# Designing an antibody Fv against the ABM domain-containing protein from Streptosporangiaceae

Target sequence (its residues are written without a prefix): MKPAPGIYGLLTVFTLLDGSGEAFDKLAEETVEAVQRNEPDTLLFVCHAVKSAPLQRIVYELYRDEVGYGEHQRQPHMERFATERVKYVLAANVIELSVNAAKVVPLPTRTVL

Starting design, heavy chain (H:) and light chain (L:), each numbered sequentially from its first residue: VH: QVQLVQSGAEVKKPGSSVKVSCKASGGTLRLHEISWVRQAPGQGLEWMGWIMPVGGLTNYAQKFQGRVIITADESSNTAYMELNSLKSEDTAVYYCAKLLDLSWLFSPPGSDLNQDIWGQGTMVTVSS VL: DIVLTQTPLSLPVSLGDQASISCRSSQSLDDDNEVTFLHWYLQKPGQSPKLLIYKVSDRYSGVPDRFSGSGSGTDFTLKISRVEAEDLGVYFCSQERILKSITFGAGTKLELK

Predicted starting complex, target first:
């Protein structure tokens, strides 16, 4: 299956400061919740722990197009994420991506009562 | 290795507009905040605004809101600053700058994101 | 807007002197809810500004160790342990809020007596 042209991807590898994992993960979870509520043009926003590197996190993002990425950047929750993560991050590498092929289905979720 | 080269000096009349260009070489502008900073003769530095070329997000200093338009053209790897309704007090050197990116401050040494680079400046003179 | 007040506005020195330049902000830069960074620049005659110190105390690449920055809250200092001829020019402090605004101090001219 070939996705629509113009889908914009971003992959970020964060290396965290010692002891910052829980605080970063809480900030990231709050950010994901705000993305879910407010960003219809954000197609994917997935935060990963890296099993072989406990102080690393990977955020994989897909946007409808570069305009959708611009809308994401101007959100107050993204300003907060960019500002507050400075306290927790030692290093980051960012990679721009285009999508050549994909399969995506909704992730299974847990029901919380 | 990123270099920013600005357009040449301009002489303008009050009420007119100026558009200064800032062309990057040795790297792309895409993920960089490109700021515009001016300096009137004998005066300090005054931040005007920035753009993030990917997605086109801009932020303008309150003083210039409504008069400044900052844009970027990926195909020419060039940022632009347009200042409208010029007054004599707008006489200044205008710099573009790729400032050290605080959102990505932790990128490896030598990364474009860890570079602080200023253009050579463009003198704009506003006189009758 | 945050106002940065530099003192002195002019600092006459002899080569080899220690120099100290102050930057005071109208608001604390240590607010936990907004991460704000203080930086120092040097502008030599006829040149663009060049970054010396970022994040209060971190030396930018290629900056000699005779330059040091310190401070917190509202009060920040740039020190030069032994002034050399290439250190002459105008020093600016600046503050930056991530994805928001940037401001500069008025400058301190370091010049020979």
């Amino acid at each position: 299956m070939k996705p629509a042209p113009g889908i914009y991807g971003l992959l970020t590898v964060f290396t965290l400061l010692d002891g910052s994992g829980e605080a970063f993960d809480k900030l990231a979870e709050e950010t994901v919740e705000a993305v879910q509520r407010n960003e219809p043009d954000t197609l994917l926003f997935v935060c990963h722990a890296v099993k072989s590197a406990p102080l690393q996190r990977i955020v994989y993002e897909l946007y409808r197009d570069e305009v959708g990425y611009g809308e994401h950047q101007r959100q107050p929750h993204m300003e907060r994420f960019a500002t507050e993560r400075v306290k927790y991050v030692l290093a980051a590498n960012v990679i721009e991506l285009s999508v050549n092929a994909a399969k995506v289905v909704p992730l299974p979720t847990r029901t919380v009562l | 290795q990123v270099q920013l080269v600005q357009s040449g000096a301009e002489v303008k009349k009050p009420g007119s507009s100026v558009k200064v260009s800032c062309k990057a070489s040795g790297g792309t502008l895409r993920l960089h905040e490109i700021s515009w900073v001016r300096q009137a003769p004998g005066q300090g530095l005054e931040w005007m605004g920035w753009i993030m070329p990917v997605g086109g997000l801009t932020n303008y200093a309150q003083k210039f809101q409504g008069r400044v338009i900052i844009t970027a053209d990926e195909s020419s790897n060039t940022a632009y600053m347009e200042l409208n309704s010029l007054k004599s007090e707008d006489t200044a050197v205008y710099y573009c700058a790729k400032l050290l990116d605080l959102s990505w401050l932790f990128s490896p040494p030598g990364s474009d994101l860890n570079q602080d680079i200023w253009g050579q400046g463009t003198m704009v003179t506003v006189s009758s | 807007d945050i106002v940065l007040t530099q003192t002195p506005l002019s600092l006459p020195v002899s080569l080899g002197d220690q120099a100290s330049i102050s930057c005071r902000s109208s608001q604390s830069l240590d607010d936990d809810n907004e991460v704000t960074f203080l930086h120092w620049y040097l502008q030599k005659p006829g040149q663009s500004p060049k970054l010396l110190i970022y994040k209060v105390s971190d030396r930018y690449s290629g900056v000699p160790d005779r330059f040091s920055g310190s401070g917190s809250g509202t009060d920040f200092t740039l020190k030069i342990s032994r002034v050399e001829a290439e250190d002459l020019g105008v020093y600016f402090c600046s503050q930056e809020r991530i994805l928001k605004s940037i401001t500069f101090g008025a400058g301190t001219k370091l010049e020979l007596k």

All structures and binding effects described here are computed predictions; none has been measured.

## 1. H:V54W + H:P108M

This variant puts tryptophan at H:54 in CDR-H2 and methionine at H:108 in CDR-H3. Predicted affinity falls sharply, and the starting design remains the running best. There, H:V54 sits against Y8, E66 and Y69, while H:P108 rests on N93. The variant gives no dependable bound arrangement, so its new contacts cannot be read. Tryptophan's much greater bulk may be hard to fit in valine's place, but the pair is not separated.

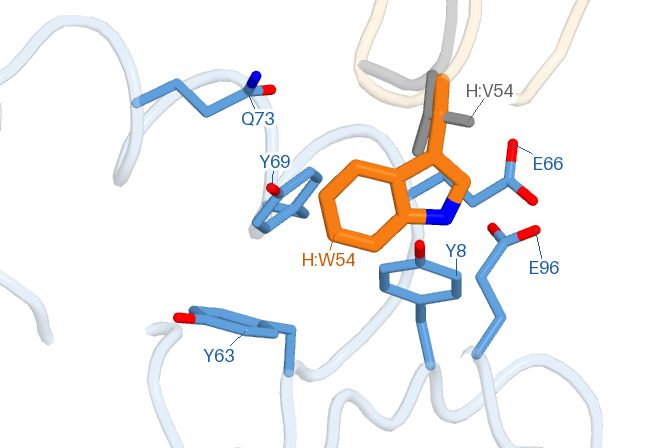
H:V54W laid onto the earlier design's pose near Y8, E66 and Y69, with the old side chain gray, the new one orange and the target's residues blue. These views use one predicted model apiece and draw its polar contacts as dashes; the text counts only contacts that most of the models share.

## 2. H:L31M + H:V54P + L:I98V

Three substitutions arrive together: H:L31M in CDR-H1, H:V54P in CDR-H2 and L:I98V in CDR-L3. The modelled interface deteriorates badly, and the starting design is kept. Before the change, H:L31 packs on E96, H:V54 on Y8, E66 and Y69, and L:I98 on A82. No trustworthy placement emerges afterwards. Proline restricts the backbone, which may disturb the H:54 loop, though any of the three could contribute.

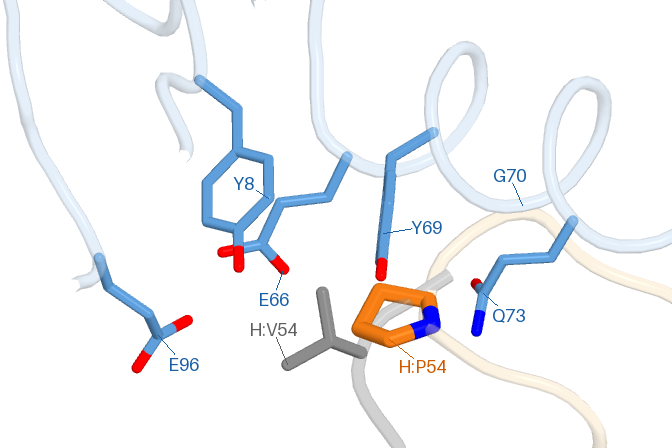
H:V54P laid onto the earlier design's pose, near Y8, E66 and Y69.

## 3. H:S103W + L:L99Y

Here a large aromatic side chain enters each of two loops, H:S103W in CDR-H3 and L:L99Y in CDR-L3. The predicted effect is strongly negative, leaving the running best unchanged. In that design the backbone of H:S103 hydrogen-bonds to R85, and L:L99 packs on E79. The model of the variant is too uncertain to show what replaces them. Added bulk at both positions is a plausible cause, but their separate effects are unknown.

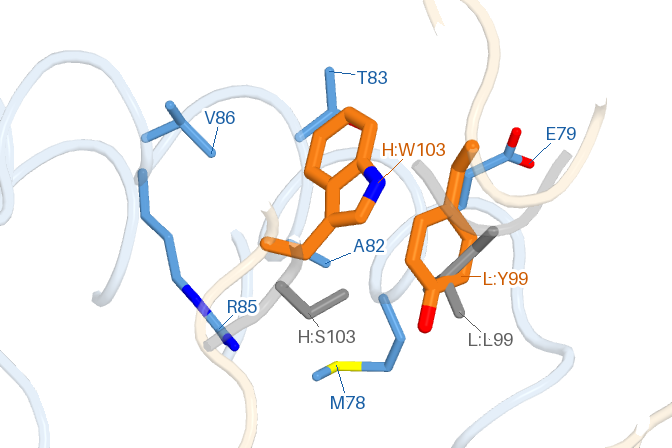
H:S103W and L:L99Y laid onto the earlier design's pose, near E79, A82 and R85.

## 4. H:R30K + H:L113Q + L:L99P

This variant joins H:R30K in CDR-H1, H:L113Q in CDR-H3 and L:L99P in CDR-L3. Computed binding goes down by a large margin, so the starting design stands. Its H:R30 forms salt bridges with E66 and E96, L:L99 packs on E79, and H:L113 has no lasting contact with the target. The binding arrangement becomes unreliable. Lysine keeps the positive charge, so loss of charge at H:30 cannot be the explanation; the contacts do not reveal which substitution matters.

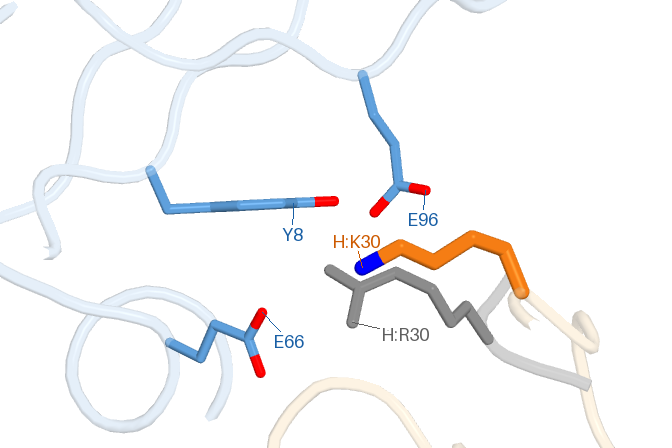
H:R30K laid onto the earlier design's pose, near E66 and E96.

## 5. H:G55Q + H:S107L

The substitutions are H:G55Q in CDR-H2 and H:S107L in CDR-H3. Predicted affinity drops steeply, and the running best does not change. Both original residues make only slight contact: H:G55 with E66 and G70, H:S107 with A92. The variant has no pose firm enough to interpret. Both replacements are larger, so crowding is a reasonable inference, but it cannot be assigned to one position.

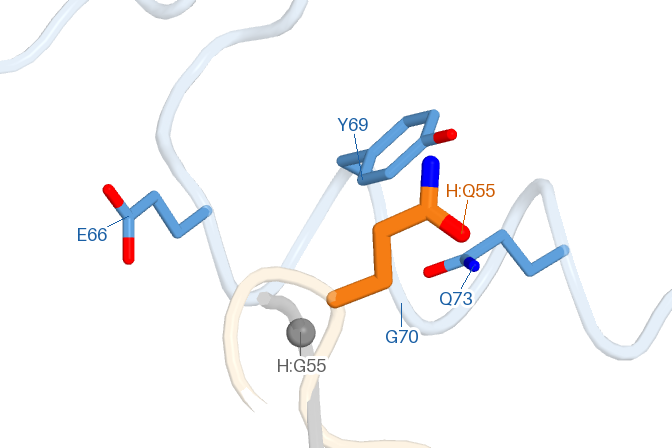
H:G55Q laid onto the earlier design's pose, near E66, Y69 and G70.

## 6. H:R30L + H:S103A

H:R30L in CDR-H1 is paired with H:S103A in CDR-H3. The modelled interface becomes far worse, so the starting design is retained. H:R30 had bridged E66 and E96, and the backbone of H:S103 had bonded to R85. Their replacements cannot be placed with confidence. Leucine has no charge with which to answer the two glutamates, a likely cost, although H:S103A may also contribute.

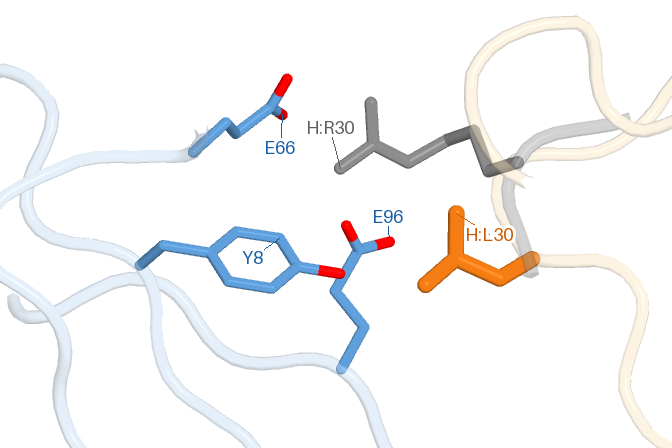
H:R30L near E66 and E96.

## 7. L:L99I + L:K100Q

Two neighbors in CDR-L3 change, L:L99I and L:K100Q. Computed binding falls heavily, and the starting design is still the one to beat. Both original residues pack on E79, and L:K100 also forms a salt bridge with it. The variant's position on the target is unclear. Glutamine is neutral and cannot keep that salt bridge, which may hurt, but the contribution of L:L99I remains unresolved.

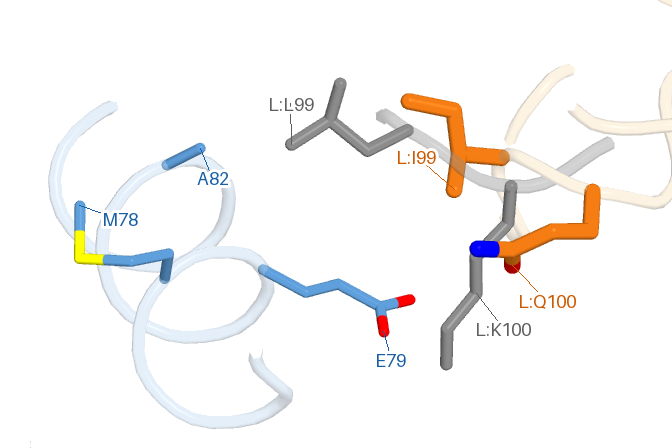
L:L99I and L:K100Q laid onto the earlier design's pose, near M78, E79 and A82.

## 8. H:L57A + H:F106N

This variant trims two hydrophobic side chains, with H:L57A in CDR-H2 and H:F106N in CDR-H3. Predicted affinity rises, and both substitutions are carried forward in a new running best. H:57 moves from packing on Q73 and R74 to packing on G70 and R74. H:F106 had covered V86, V89, L90, A91 and A92; H:N106 instead packs on A91 and its side chain hydrogen-bonds to the backbone of L90.

Elsewhere, the backbone of H:G56 gains a hydrogen bond to R74, H:S103 packs on A82, and L:R97 takes over the salt bridge with E79 from L:K100. Asparagine's polarity suits the new bond, a possible reason for the gain, but the two substitutions are not tested apart.

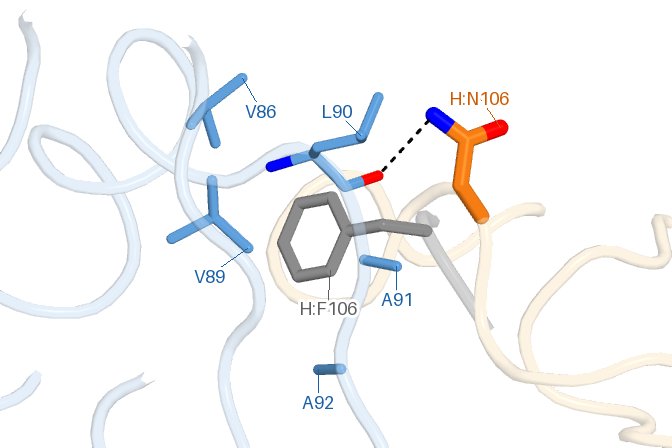
H:F106N near V86, V89, L90, A91 and A92.

## 9. H:S107T + H:P108N

Two adjacent CDR-H3 residues change, H:S107T and H:P108N. Computed binding goes down, so the design from variant 8 remains the running best. In it, the side chain of H:S107 hydrogen-bonds to the backbone of A92, and H:P108 packs on N93. H:T107 now packs on A92 without that bond, while H:N108 gains a hydrogen bond to N93. Packing by H:A57 on G70 and by H:S103 on A82 disappears. These losses may outweigh the new bond.

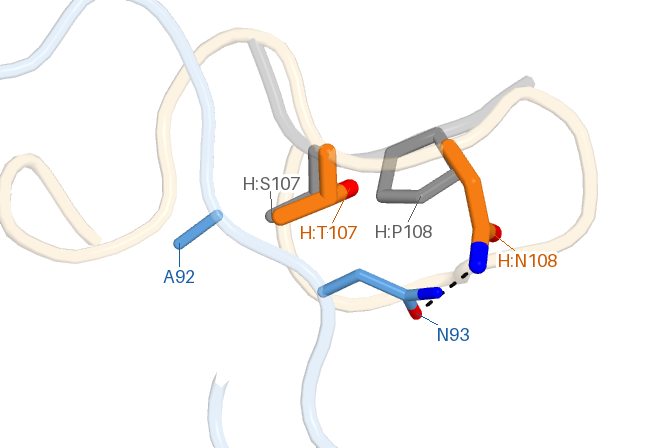
H:S107T and H:P108N near A92 and N93.

## 10. H:W104I + L:N33D

H:W104I falls in CDR-H3 and L:N33D in CDR-L1. The predicted effect is severely negative, and neither substitution is kept. H:W104 packs on T12, A92 and V94, whereas L:N33 only grazes T83, E84 and K87. The variant cannot be positioned reliably. Isoleucine is smaller than tryptophan and lacks its aromatic surface, so lost coverage is a likely contributor, with L:N33D an unresolved second factor.

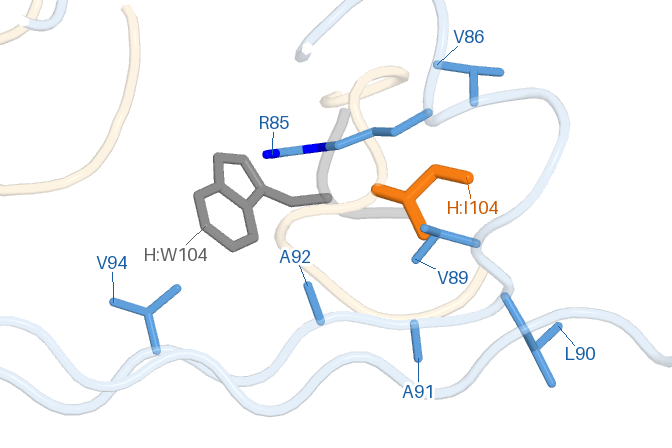
H:W104I near A92 and V94, with R85 and V86 also drawn.

## 11. H:S103A + H:P108L + L:K100Q

H:S103A and H:P108L in CDR-H3 are combined with L:K100Q in CDR-L3. The modelled interface deteriorates, and the running best holds. H:S103 loses both its packing on A82 and its backbone hydrogen bond to R85, and H:L108 only brushes N93. L:Q100 exchanges packing on E79 for a hydrogen bond to it.

L:I98 gains packing on T83, but H:A57 loses G70, L:F37 loses T83, and L:R97 loses its salt bridge with E79. The weakened contacts are consistent with the fall, without identifying one responsible substitution.

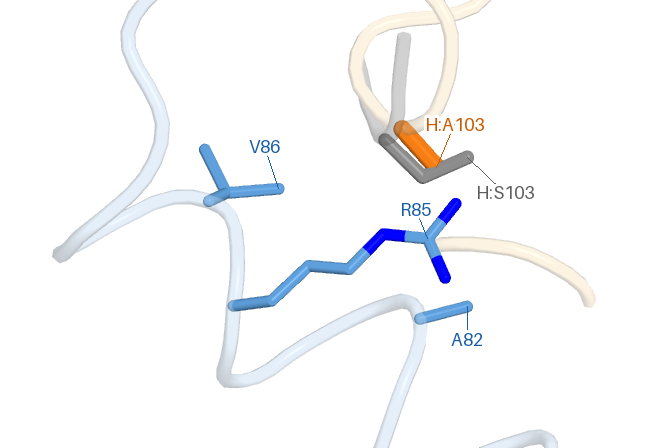
H:S103A near A82, R85 and V86.

## 12. H:L102M + H:P108N

Both substitutions lie in CDR-H3: H:L102M and H:P108N. Predicted affinity falls, leaving the running best in place. H:102 makes only marginal contact with V86 before and after, while H:108 goes from packing on N93 to a light touch. On the light chain, L:F37 loses T83, L:I98 loses A82, and L:R97 loses its salt bridge with E79. Losing that pairing of opposite charges may contribute, but how these substitutions cause it is not apparent.

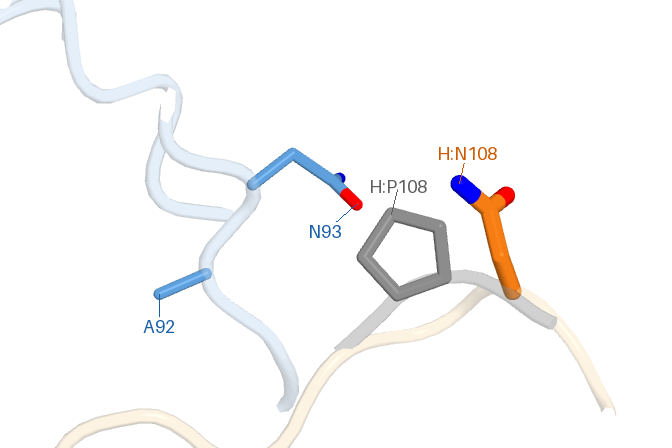
H:P108N near A92 and N93.

## 13. H:S107T + H:P108N + L:T36I

The heavy-chain pair from variant 9 returns, now with L:T36I in CDR-L1. Computed binding goes up, and all three substitutions enter the new running best. H:T107 replaces a side-chain hydrogen bond to the backbone of A92 with packing on A92, and H:N108 touches N93 only lightly.

Only L:T36I separates this variant from variant 9, so it accounts for the different predicted result in this context. Yet L:36 has no steady target contact before or after, and the contacts do not explain its benefit.

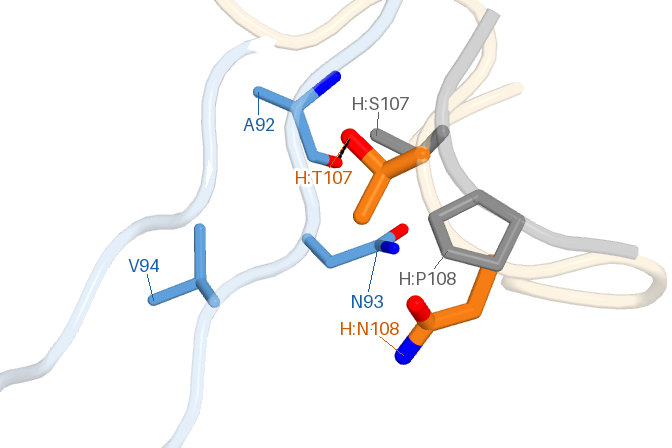
H:S107T and H:P108N near A92, N93 and V94.

## 14. H:P53T + H:Q115E

This variant contains H:P53T in CDR-H2 and H:Q115E in CDR-H3. The predicted effect is positive, and both substitutions join the running best. Neither position contacts the target steadily, before or after. Instead, H:W104 gains packing on T12, F14 and R85, while H:R30 loses packing on E96. The broader tryptophan contact may help, but the model does not show how either substitution produces it.

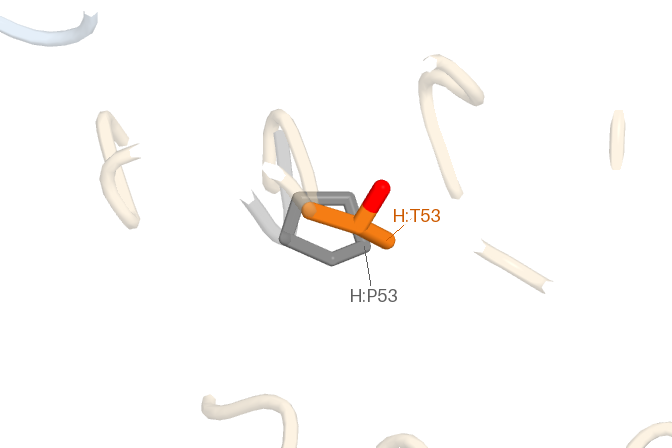
H:P53T in CDR-H2, where no target residue is close enough to be drawn.

## 15. H:A57G + H:L102A

The side chains shrink at H:A57G in CDR-H2 and H:L102A in CDR-H3. Predicted affinity goes down, and the running best is unchanged. H:A57 had packed on G70 and R74; H:G57 has no steady contact. H:102 still barely meets V86.

H:S103 gains a hydrogen bond to R85, but H:N106 loses a backbone-to-backbone bond with A92, and H:T107 no longer packs on A92 or V94. Removing alanine's small side chain plausibly costs contact at H:57, though H:L102A may share the blame.

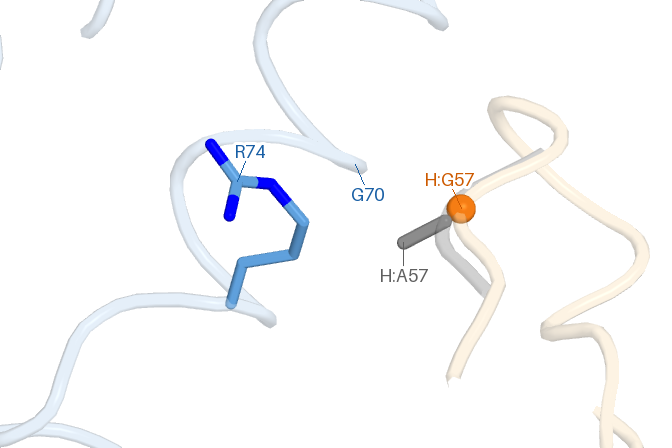
H:A57G near G70 and R74.

## 16. H:V54M + L:E34V

H:V54M in CDR-H2 is tested with L:E34V in CDR-L1. Computed binding falls sharply, and neither substitution is adopted. H:M54 still packs on Y8, E66 and Y69, just as valine does. L:E34 gives up only a faint contact with K87. Elsewhere, H:W104 loses R85 and L:L99 loses M78. These changes seem too modest to explain so large a drop.

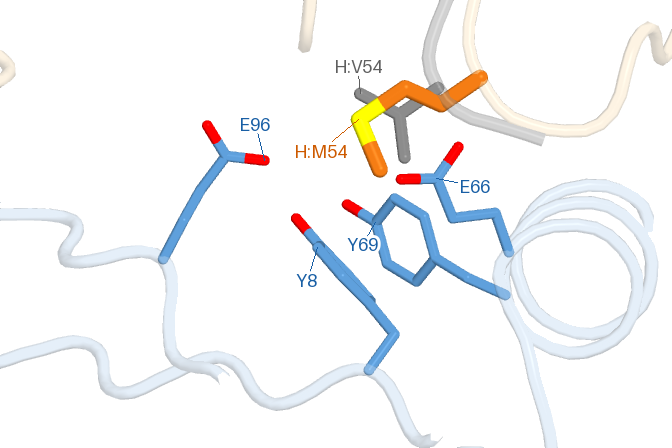
H:V54M near Y8, E66 and Y69.

## 17. H:G55T + H:N59L

Both substitutions are in CDR-H2: H:G55T and H:N59L. The modelled interface deteriorates greatly, so the running best remains the design from variant 14. H:G55 has slight contact with E66, V67 and G70, and H:N59 has no steady contact. The variant lacks a credible bound arrangement. Extra bulk at H:55 may be poorly tolerated, but the role of H:N59L is unknown.

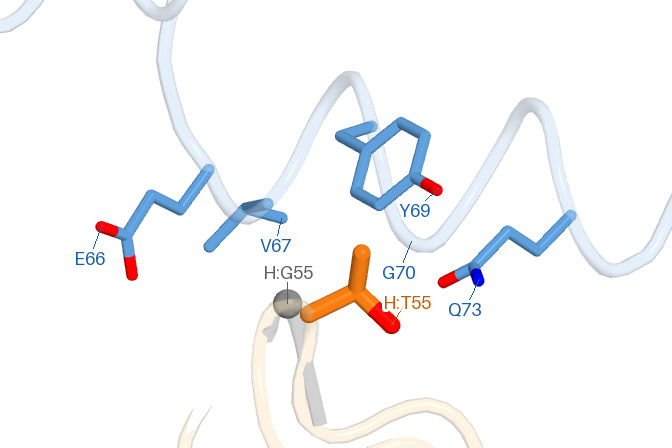
H:G55T laid onto the earlier design's pose, near E66, V67 and G70.

## What this target wants from a binder

The overall best design is variant 14, whose predicted affinity is far above that of the starting design. It carries H:P53T, H:L57A, H:F106N, H:S107T, H:P108N, H:Q115E and L:T36I.

Final design: VH: QVQLVQSGAEVKKPGSSVKVSCKASGGTLRLHEISWVRQAPGQGLEWMGWIMTVGGATNYAQKFQGRVIITADESSNTAYMELNSLKSEDTAVYYCAKLLDLSWLNTNPGSDLNEDIWGQGTMVTVSS VL: DIVLTQTPLSLPVSLGDQASISCRSSQSLDDDNEVIFLHWYLQKPGQSPKLLIYKVSDRYSGVPDRFSGSGSGTDFTLKISRVEAEDLGVYFCSQERILKSITFGAGTKLELK

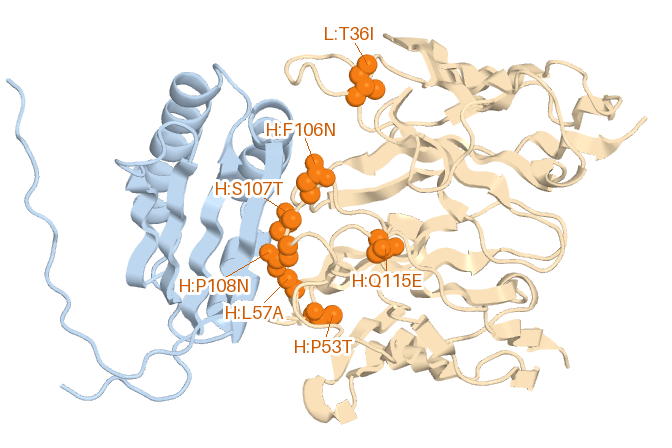
The whole final complex, with the target pale blue, the binder pale orange and the side chains that differ from the start shown as orange spheres.

The predictions favor a positively charged contact at each of two acidic sites. H:R30 bridges E66 and E96, and both lysine and leucine there accompany large predicted losses. L:R97 bridges E79, with L:L99 and L:K100 packed nearby. Keeping arginine at H:30 and leucine at L:99 is the cautious choice, though every test of them included other substitutions.

Between these sites, the model favors a close hydrophobic fit. H:V54 meets Y8, E66 and Y69; tryptophan, proline and methionine all appear in much weaker variants. H:W104 covers T12, F14, R85 and V94, and its one replacement, isoleucine, also comes with a large loss. At H:57 a small side chain looks best: alanine belongs to an improved variant, while glycine loses the contact. Glycine at H:55 is worth preserving, since glutamine and threonine both coincide with steep declines.

Along the target strand from L90 to V94, polar CDR-H3 residues work well in the final model. H:N106 bonds to the backbone of L90, H:T107 packs on A92 and V94, and H:N108 contacts N93 and V94. H:P108N is not a dependable gain by itself, because its outcome changes with its partners. H:S103, small and bonded through its backbone to R85, is also best left alone on present evidence.

The main things to avoid are added bulk at H:54 and H:55, loss of H:R30, and changes at L:99. Positions without target contact still deserve attention: L:T36I separates a predicted gain from a predicted loss, for reasons the contacts do not show.